The target is a C40 family peptidase from Nonomuraea maritima, or possibly one domain of it. The site joins the end of a helix and the following loop to a second loop and neighbouring strands. The binder is a nanobody, numbered sequentially along its chain rather than by an antibody scheme. All structures and binding outcomes here are computed predictions, with no measured affinity behind them.

Target sequence: MARAAVEMIGVPYSWGGGGVRGPGFGIGKGARTWGFDCSGLAEYAWARAGAEIGTTTHEQWRSGVRVPKEHVQPGDLVFYDSNPKSRGPEHVGIALDTARIVHAPHTGEVVRIEALERRTLMGVVRPTGRATDLTRG

Starting nanobody, the first lead: EVQLQASGGGLVQAGGSLRLSCAASRSISDFFYTGWYRQAPGKQRELVASIKSNGFTYYPDSVKGRFAISRDNAENTVYLQMNSLKPEDTAVYYCNTLTRSLEEFWGQGTQVTVSS

The predicted pose of the binder on its target:
Amino acid sequence: MARAAVEMIGVPYSWGGGGVRGPGFGIGKGARTWGFDCSGLAEYAWARAGAEIGTTTHEQWRSGVRVPKEHVQPGDLVFYDSNPKSRGPEHVGIALDTARIVHAPHTGEVVRIEALERRTLMGVVRPTGRATDLTRG
Amino acid sequence: EVQLQASGGGLVQAGGSLRLSCAASRSISDFFYTGWYRQAPGKQRELVASIKSNGFTYYPDSVKGRFAISRDNAENTVYLQMNSLKPEDTAVYYCNTLTRSLEEFWGQGTQVTVSS
Repeated sequence: MARAAVEMIGVPYSWGGGGVRGPGFGIGKGARTWGFDCSGLAEYAWARAGAEIGTTTHEQWRSGVRVPKEHVQPGDLVFYDSNPKSRGPEHVGIALDTARIVHAPHTGEVVRIEALERRTLMGVVRPTGRATDLTRG
Repeated sequence: EVQLQASGGGLVQAGGSLRLSCAASRSISDFFYTGWYRQAPGKQRELVASIKSNGFTYYPDSVKGRFAISRDNAENTVYLQMNSLKPEDTAVYYCNTLTRSLEEFWGQGTQVTVSS
């Protein structure tokens, strides 16, 4: 999971872009950009490990168990909520360790490493979908 | 430890060109990613060009078609060619790299001023 996301560092952010098969053209502002939005990168990373975690931040927020911040492991999904009016998270990154994430941040940027801890931190989820790594041969 | 030296800035008239250089203290073949960023007074730093080790480049719409990033492994230098410059391109320009071991380094900035 984390290794697959690291390989995508430098790929541009594309609103609505990317998914299980890799980067893709998005929609709206992302229609001309081959890349990932935040949830598309997470979906790609976990698909490379054989797991299905959903396509949106809301689906991914529900893809596993909650993890305390101090127990974060590489690959865990880190969620952020910058809009208190909306239910659920607006952004997701993939943990590298307890201090750093890799994520697709916003239009005009590329997939990059940033600090895990932010004022908007909502929580951490460890996906527990099917154990497809065990069946992927 | 990687040291990055950005240079090549200056004053140029609108429509002009500049070439920025980011010279590295060790082989740029160790760089997984190199980006050029700029920051104008009162604005947030923004990406203007990037190049991955596999040669993939990216430019935001504001500079696409006018800026070109390239590498010279023999000189351990990454370049930013800036053409058709506009007053809006006035900023301090920084280079940034991520090594294959995921260590991030920033150069000191070089001022670019584009007069109308």

## Mutant 1: Y33K

Y33K replaces a CDR1 tyrosine that rests against target Ile9, Gly10 and Val110. The modeled complex suggests that this greatly loosens binding, and no reliable pose emerges. A charged, flexible lysine is probably a poor substitute for a ring on this nonpolar patch.

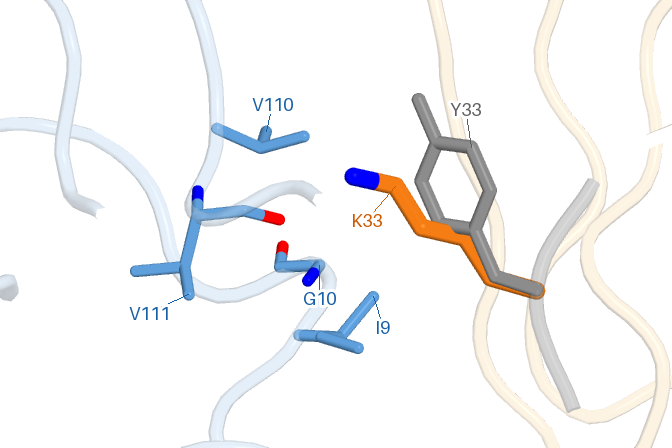
Y33K overlaid on the earlier pose near target Ile9, Gly10 and Val110, with the old side chain gray, the new one orange and target residues blue. In every panel, a dashed line is a polar contact in that particular model; the discussion ignores those that don't recur across predictions.

## Mutant 2: Y33W

Y33W gives the same tyrosine's place to a larger aromatic. The calculations indicate that this favors complex formation, and the mutant becomes the current lead. Trp33 touches target Ile9 and Val110, while binder Tyr37 gains packing against Glu109 and binder Lys52 against Ile9. The broader indole may seat the surrounding residues more snugly.

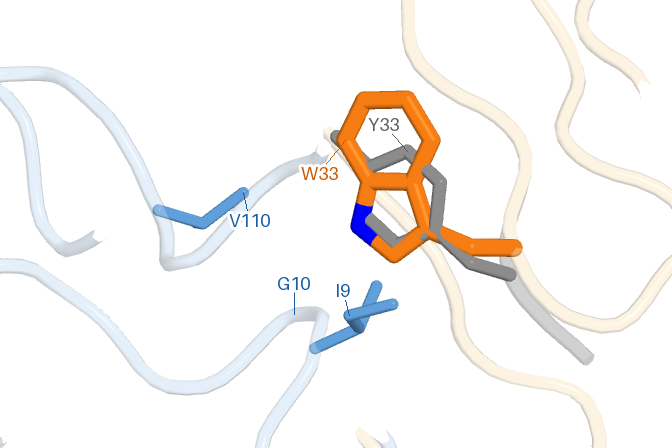
Y33W beside target Ile9, Gly10 and Val110.

## Mutant 3: W33N and L98F

W33N removes the indole from target Ile9 and Val110, and L98F enlarges a CDR3 leucine lying against Ile9 and Ile113. The pair appears highly detrimental to binding, leaving the pose uncertain. Lost nonpolar surface at 33 or crowding at 98 could be responsible.

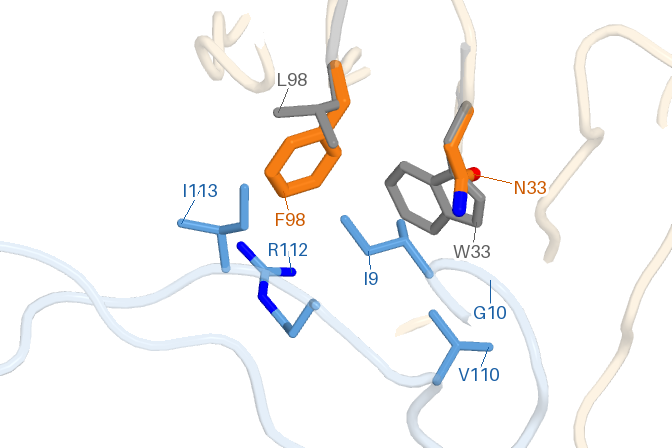
W33N and L98F overlaid on the earlier pose near target Ile9, Val110 and Ile113.

## Mutant 4: F56L and Y58F

Both replacements lie in CDR2: F56L changes a ring touching target Pro12, and Y58F removes the hydroxyl from one touching Pro12, Gly108 and Val110. The model suggests higher affinity than before, so both are carried forward. Leu56 meets target Val11, and Phe58 adds Glu109 to the tyrosine's contacts. The pair may fit the two loops more closely, although neither replacement can be credited alone.

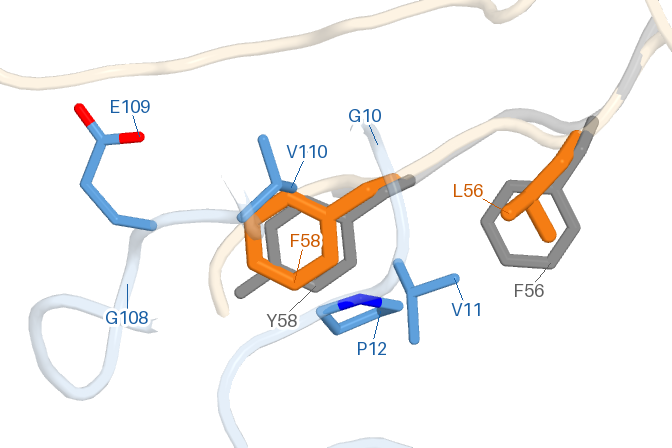
F56L and Y58F near target Val11, Pro12, Gly108, Glu109 and Val110.

## Mutant 5: L56A

L56A trims the leucine touching target Val11 to a methyl group. It appears to impair predicted binding severely. Ala56 holds no lasting target contact and probably supplies too little nonpolar bulk.

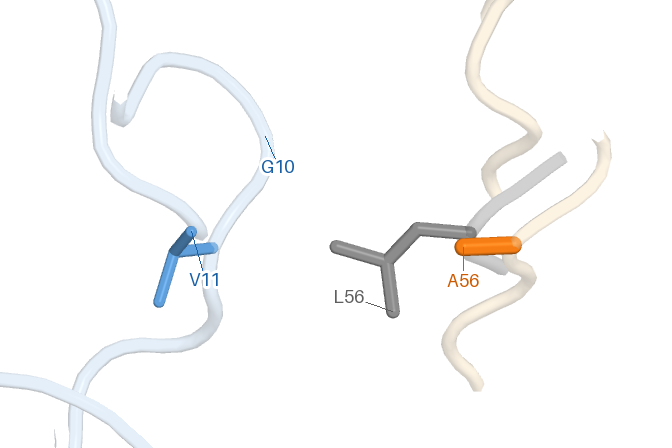
L56A beside target Gly10 and Val11.

## Mutant 6: E104R

E104R reverses the charge of a CDR3 glutamate that forms a salt bridge with target Arg112 in the starting design but has no stable partner in the current lead. The mutant is predicted to bind far less strongly. It cannot be placed with confidence, and repulsion from Arg112 is a plausible cause.

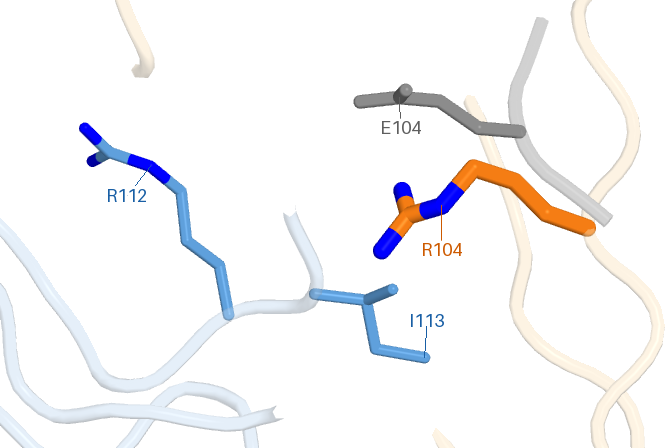
E104R near target Arg112 and Ile113.

## Mutant 7: L56S

L56S substitutes a small polar residue for the leucine beside target Val11. The modeled complex suggests much looser binding. Ser56 makes no persistent contact, although binder Lys52 picks up target Gly10. Like alanine, serine probably lacks the necessary bulk.

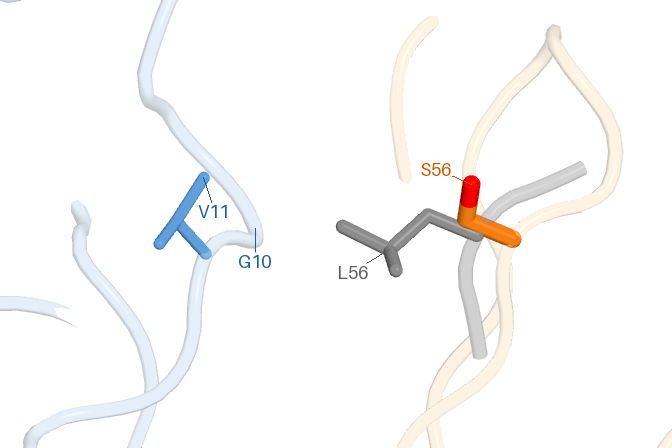
L56S beside target Gly10 and Val11.

## Mutant 8: L102N

L102N alters a CDR3 leucine that lies against target Val6 and Ile113 and hydrogen-bonds through its backbone to Arg100. The calculations indicate that this strongly disfavors complex formation, and they yield no dependable pose. Asparagine is similar in size, so the likely problem is a polar amide between two hydrocarbon side chains.

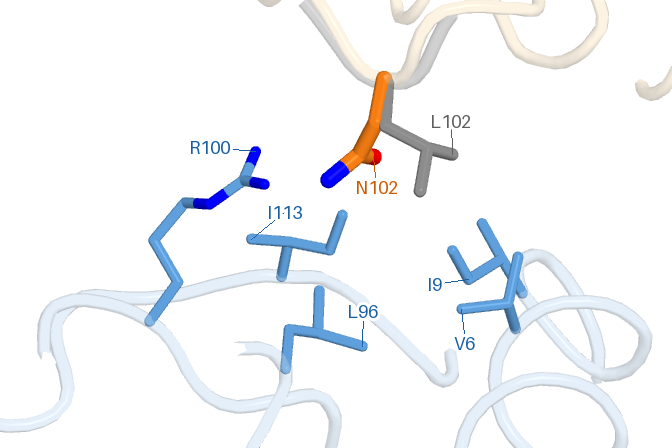
L102N overlaid on the earlier pose near target Val6, Arg100 and Ile113.

## Mutant 9: W33F

W33F shrinks the aromatic covering target Ile9 and Val110. In the model, this appears detrimental to binding. Phe33 keeps both contacts and adds Gly10, but binder Tyr37 loses its hydrogen bond and packing with target Glu109. Ring size may therefore matter through its effect on the rest of the interface.

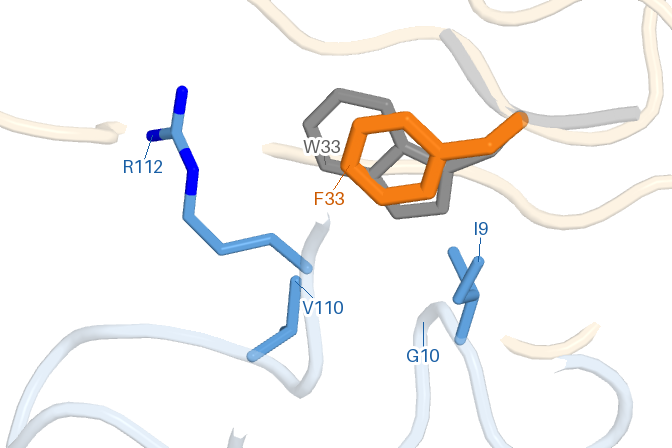
W33F beside target Ile9, Gly10 and Val110.

## Mutant 10: F58W

F58W enlarges the ring that spans target Pro12, Gly108, Glu109 and Val110. The model suggests much lower affinity than before. Trp58 no longer touches Glu109, and binder Leu47, Lys52 and Leu56 lose their packing with Glu109, Ile9 and Val11, respectively. The indole seems too large here and may push its neighbours off the target.

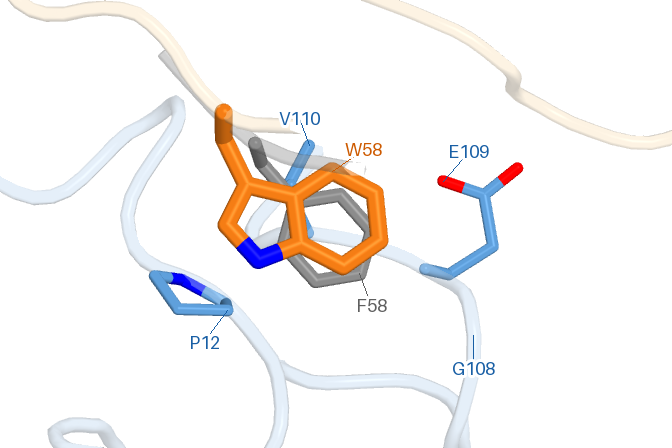
F58W beside target Pro12, Gly108, Glu109 and Val110.

## Mutant 11: F58L and L102I

F58L removes that same ring from the target loops, while L102I moves the branch point of the leucine touching Val6 and Ile113. Together they appear to impair predicted binding greatly, and no trustworthy pose results. Both residues stay hydrophobic, which suggests that shape matters at one or both positions.

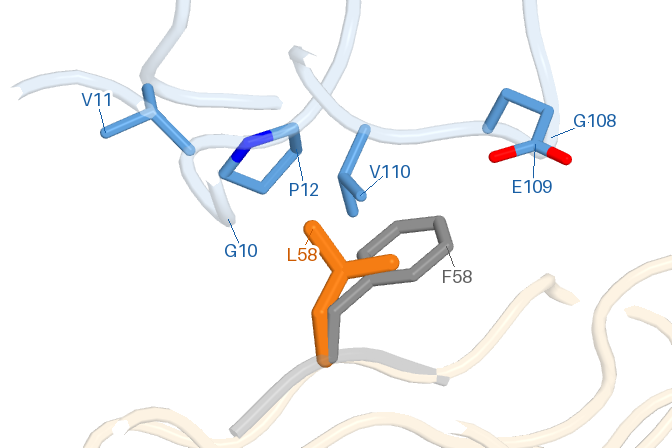
F58L overlaid on the earlier pose near target Pro12, Gly108, Glu109 and Val110.

## Mutant 12: L56M

L56M exchanges the leucine at target Val11 for an unbranched residue of similar size. The mutant is expected to bind about as strongly as the current lead, which keeps Leu56. Met56 has no steady target contact, so the Val11 contact alone does not explain the results at this position. Nonpolar bulk, which alanine and serine lack, may instead support the CDR2 loop.

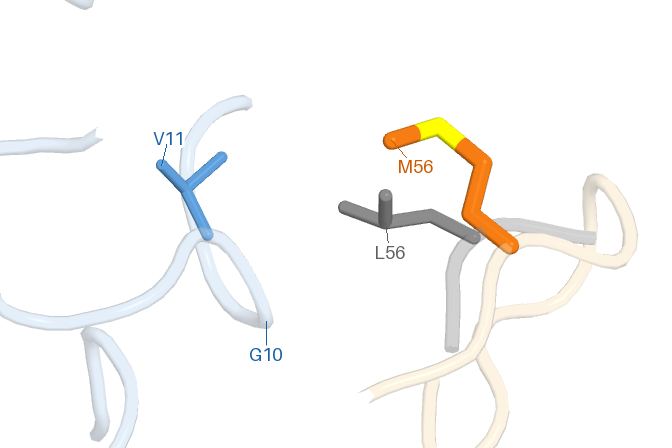
L56M beside target Gly10 and Val11.

## Mutant 13: W33F and F58Y

W33F again reduces the ring at target Ile9 and Val110, and F58Y restores a hydroxyl to the ring at Pro12 and Gly108 to Val110. The modeled complex suggests that the pair loosens binding. Phe33 and binder Lys52 gain target Gly10, while Tyr58 lacks the Glu109 contact. W33F alone carries a similar predicted penalty, so the hydroxyl need not be to blame.

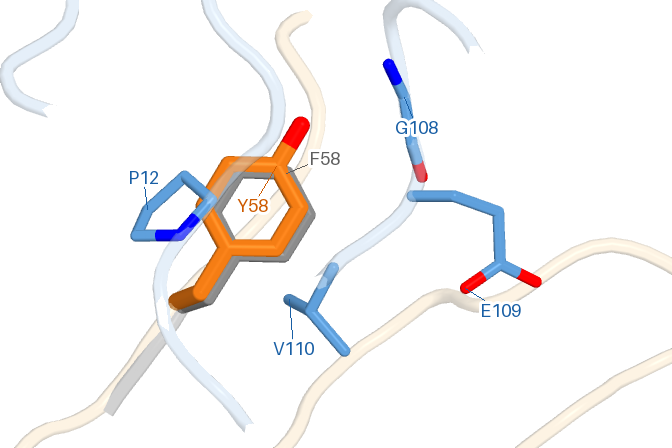
F58Y beside target Pro12, Gly108, Glu109 and Val110.

## Mutant 14: F32L and F58K

F32L replaces a CDR1 ring touching target Ile9, and F58K puts a charge in place of the ring spanning Pro12 and Gly108 to Val110. The calculations indicate that the pair strongly disfavors complex formation, with no well-defined pose. Either loss of aromatic packing could be responsible, and nearby Glu109 apparently does not make lysine sufficient compensation.

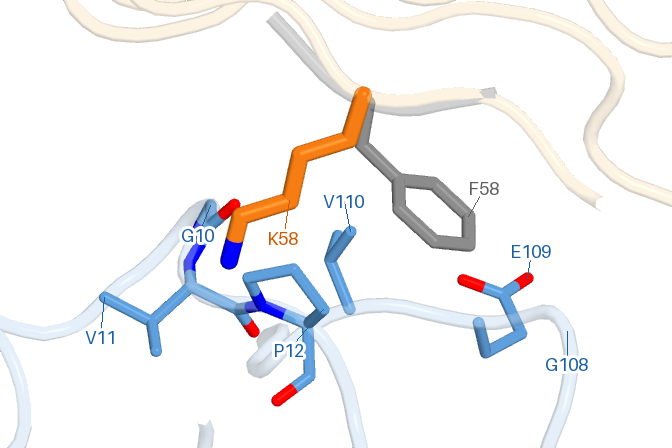
F58K overlaid on the earlier pose near target Pro12, Gly108, Glu109 and Val110.

## Mutant 15: E104Y

E104Y puts an aromatic in place of the CDR3 glutamate that has no stable target partner. It appears beneficial to predicted binding and joins the current lead. Tyr104 lies against target Arg112 and Ile113 and hydrogen-bonds to the Ile113 backbone, although binder Trp33 loses Ile9. Tyrosine probably suits this strand by offering both a flat packing surface and a polar group.

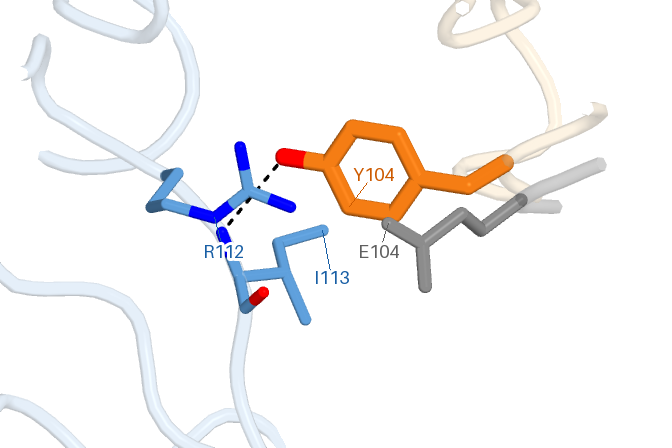
E104Y beside target Arg112 and Ile113.

## Mutant 16: S50P

S50P changes a CDR2 serine that only grazes target Val110. The model suggests far lower affinity than before. Pro50 just brushes Gly10, and binder Phe32 and Trp33 gain Val6 and Ile9, but binder Leu47, Leu56 and Phe58 lose Glu109, Val11 and Gly108, respectively. Proline, rigid and lacking a backbone NH, may distort the strand that positions these residues.

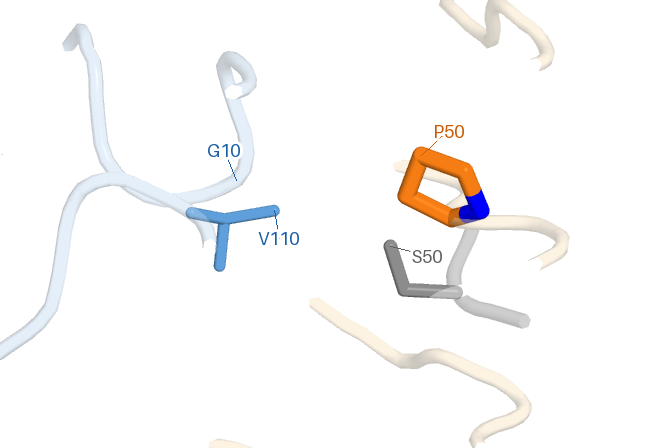
S50P near target Gly10 and Val110.

## Mutant 17: W33F and S50L

W33F reduces the indole, which now touches target Gly10 and Val110, and S50L enlarges the serine at the edge of Val110. The pair appears to impair predicted binding severely and gives no credible pose. W33F alone costs less in an earlier lead, so crowding by Leu50 may contribute, although it is not tested separately.

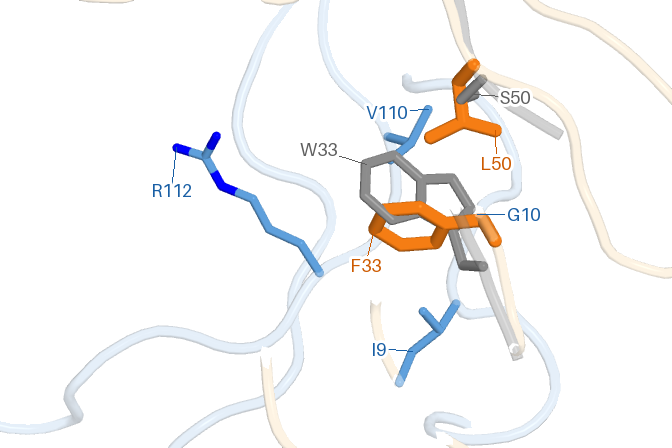
W33F and S50L overlaid on the earlier pose near target Ile9, Gly10 and Val110.

## The resulting design

The best design overall is mutant 15, which carries Y33W, F56L, Y58F and E104Y. Its interface is modeled with confidence, and it is predicted to bind far better than the starting nanobody.

Final sequence: EVQLQASGGGLVQAGGSLRLSCAASRSISDFFWTGWYRQAPGKQRELVASIKSNGLTFYPDSVKGRFAISRDNAENTVYLQMNSLKPEDTAVYYCNTLTRSLEYFWGQGTQVTVSS

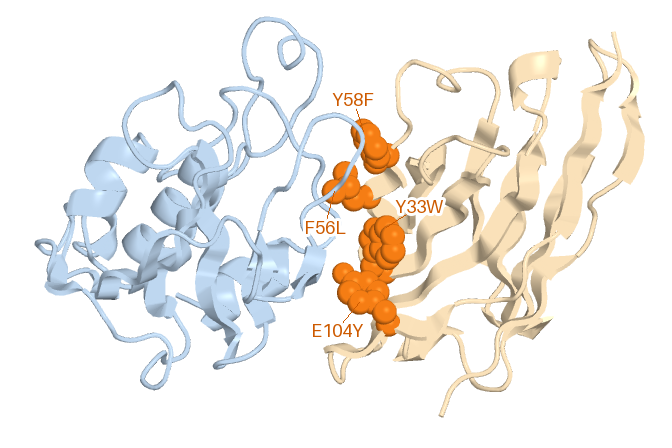
The final complex, with the target pale blue, the binder pale orange and the side chains that differ from the start as orange spheres.

The predictions favor a binder that covers the target's Val6, Ile9 to Pro12, Val110 and Ile113 with well-fitted nonpolar side chains. Binder position 33 does best with tryptophan, whereas position 58 prefers the smaller phenylalanine to tryptophan. Position 56 takes leucine or methionine, position 102 favors leucine, and position 104 favors tyrosine against target Arg112 and Ile113. Binder Phe32, Leu47 and Leu98 complete the packing. Hydrogen bonds run from binder Tyr37 to target Glu109 and Arg112, from Lys52 to the backbone of Glu7 and Ile9, and from the Leu102 backbone to Arg100.

The same predictions argue against lysine at binder position 33, small residues at 56, asparagine at 102, arginine at 104, and proline or possibly added bulk at 50.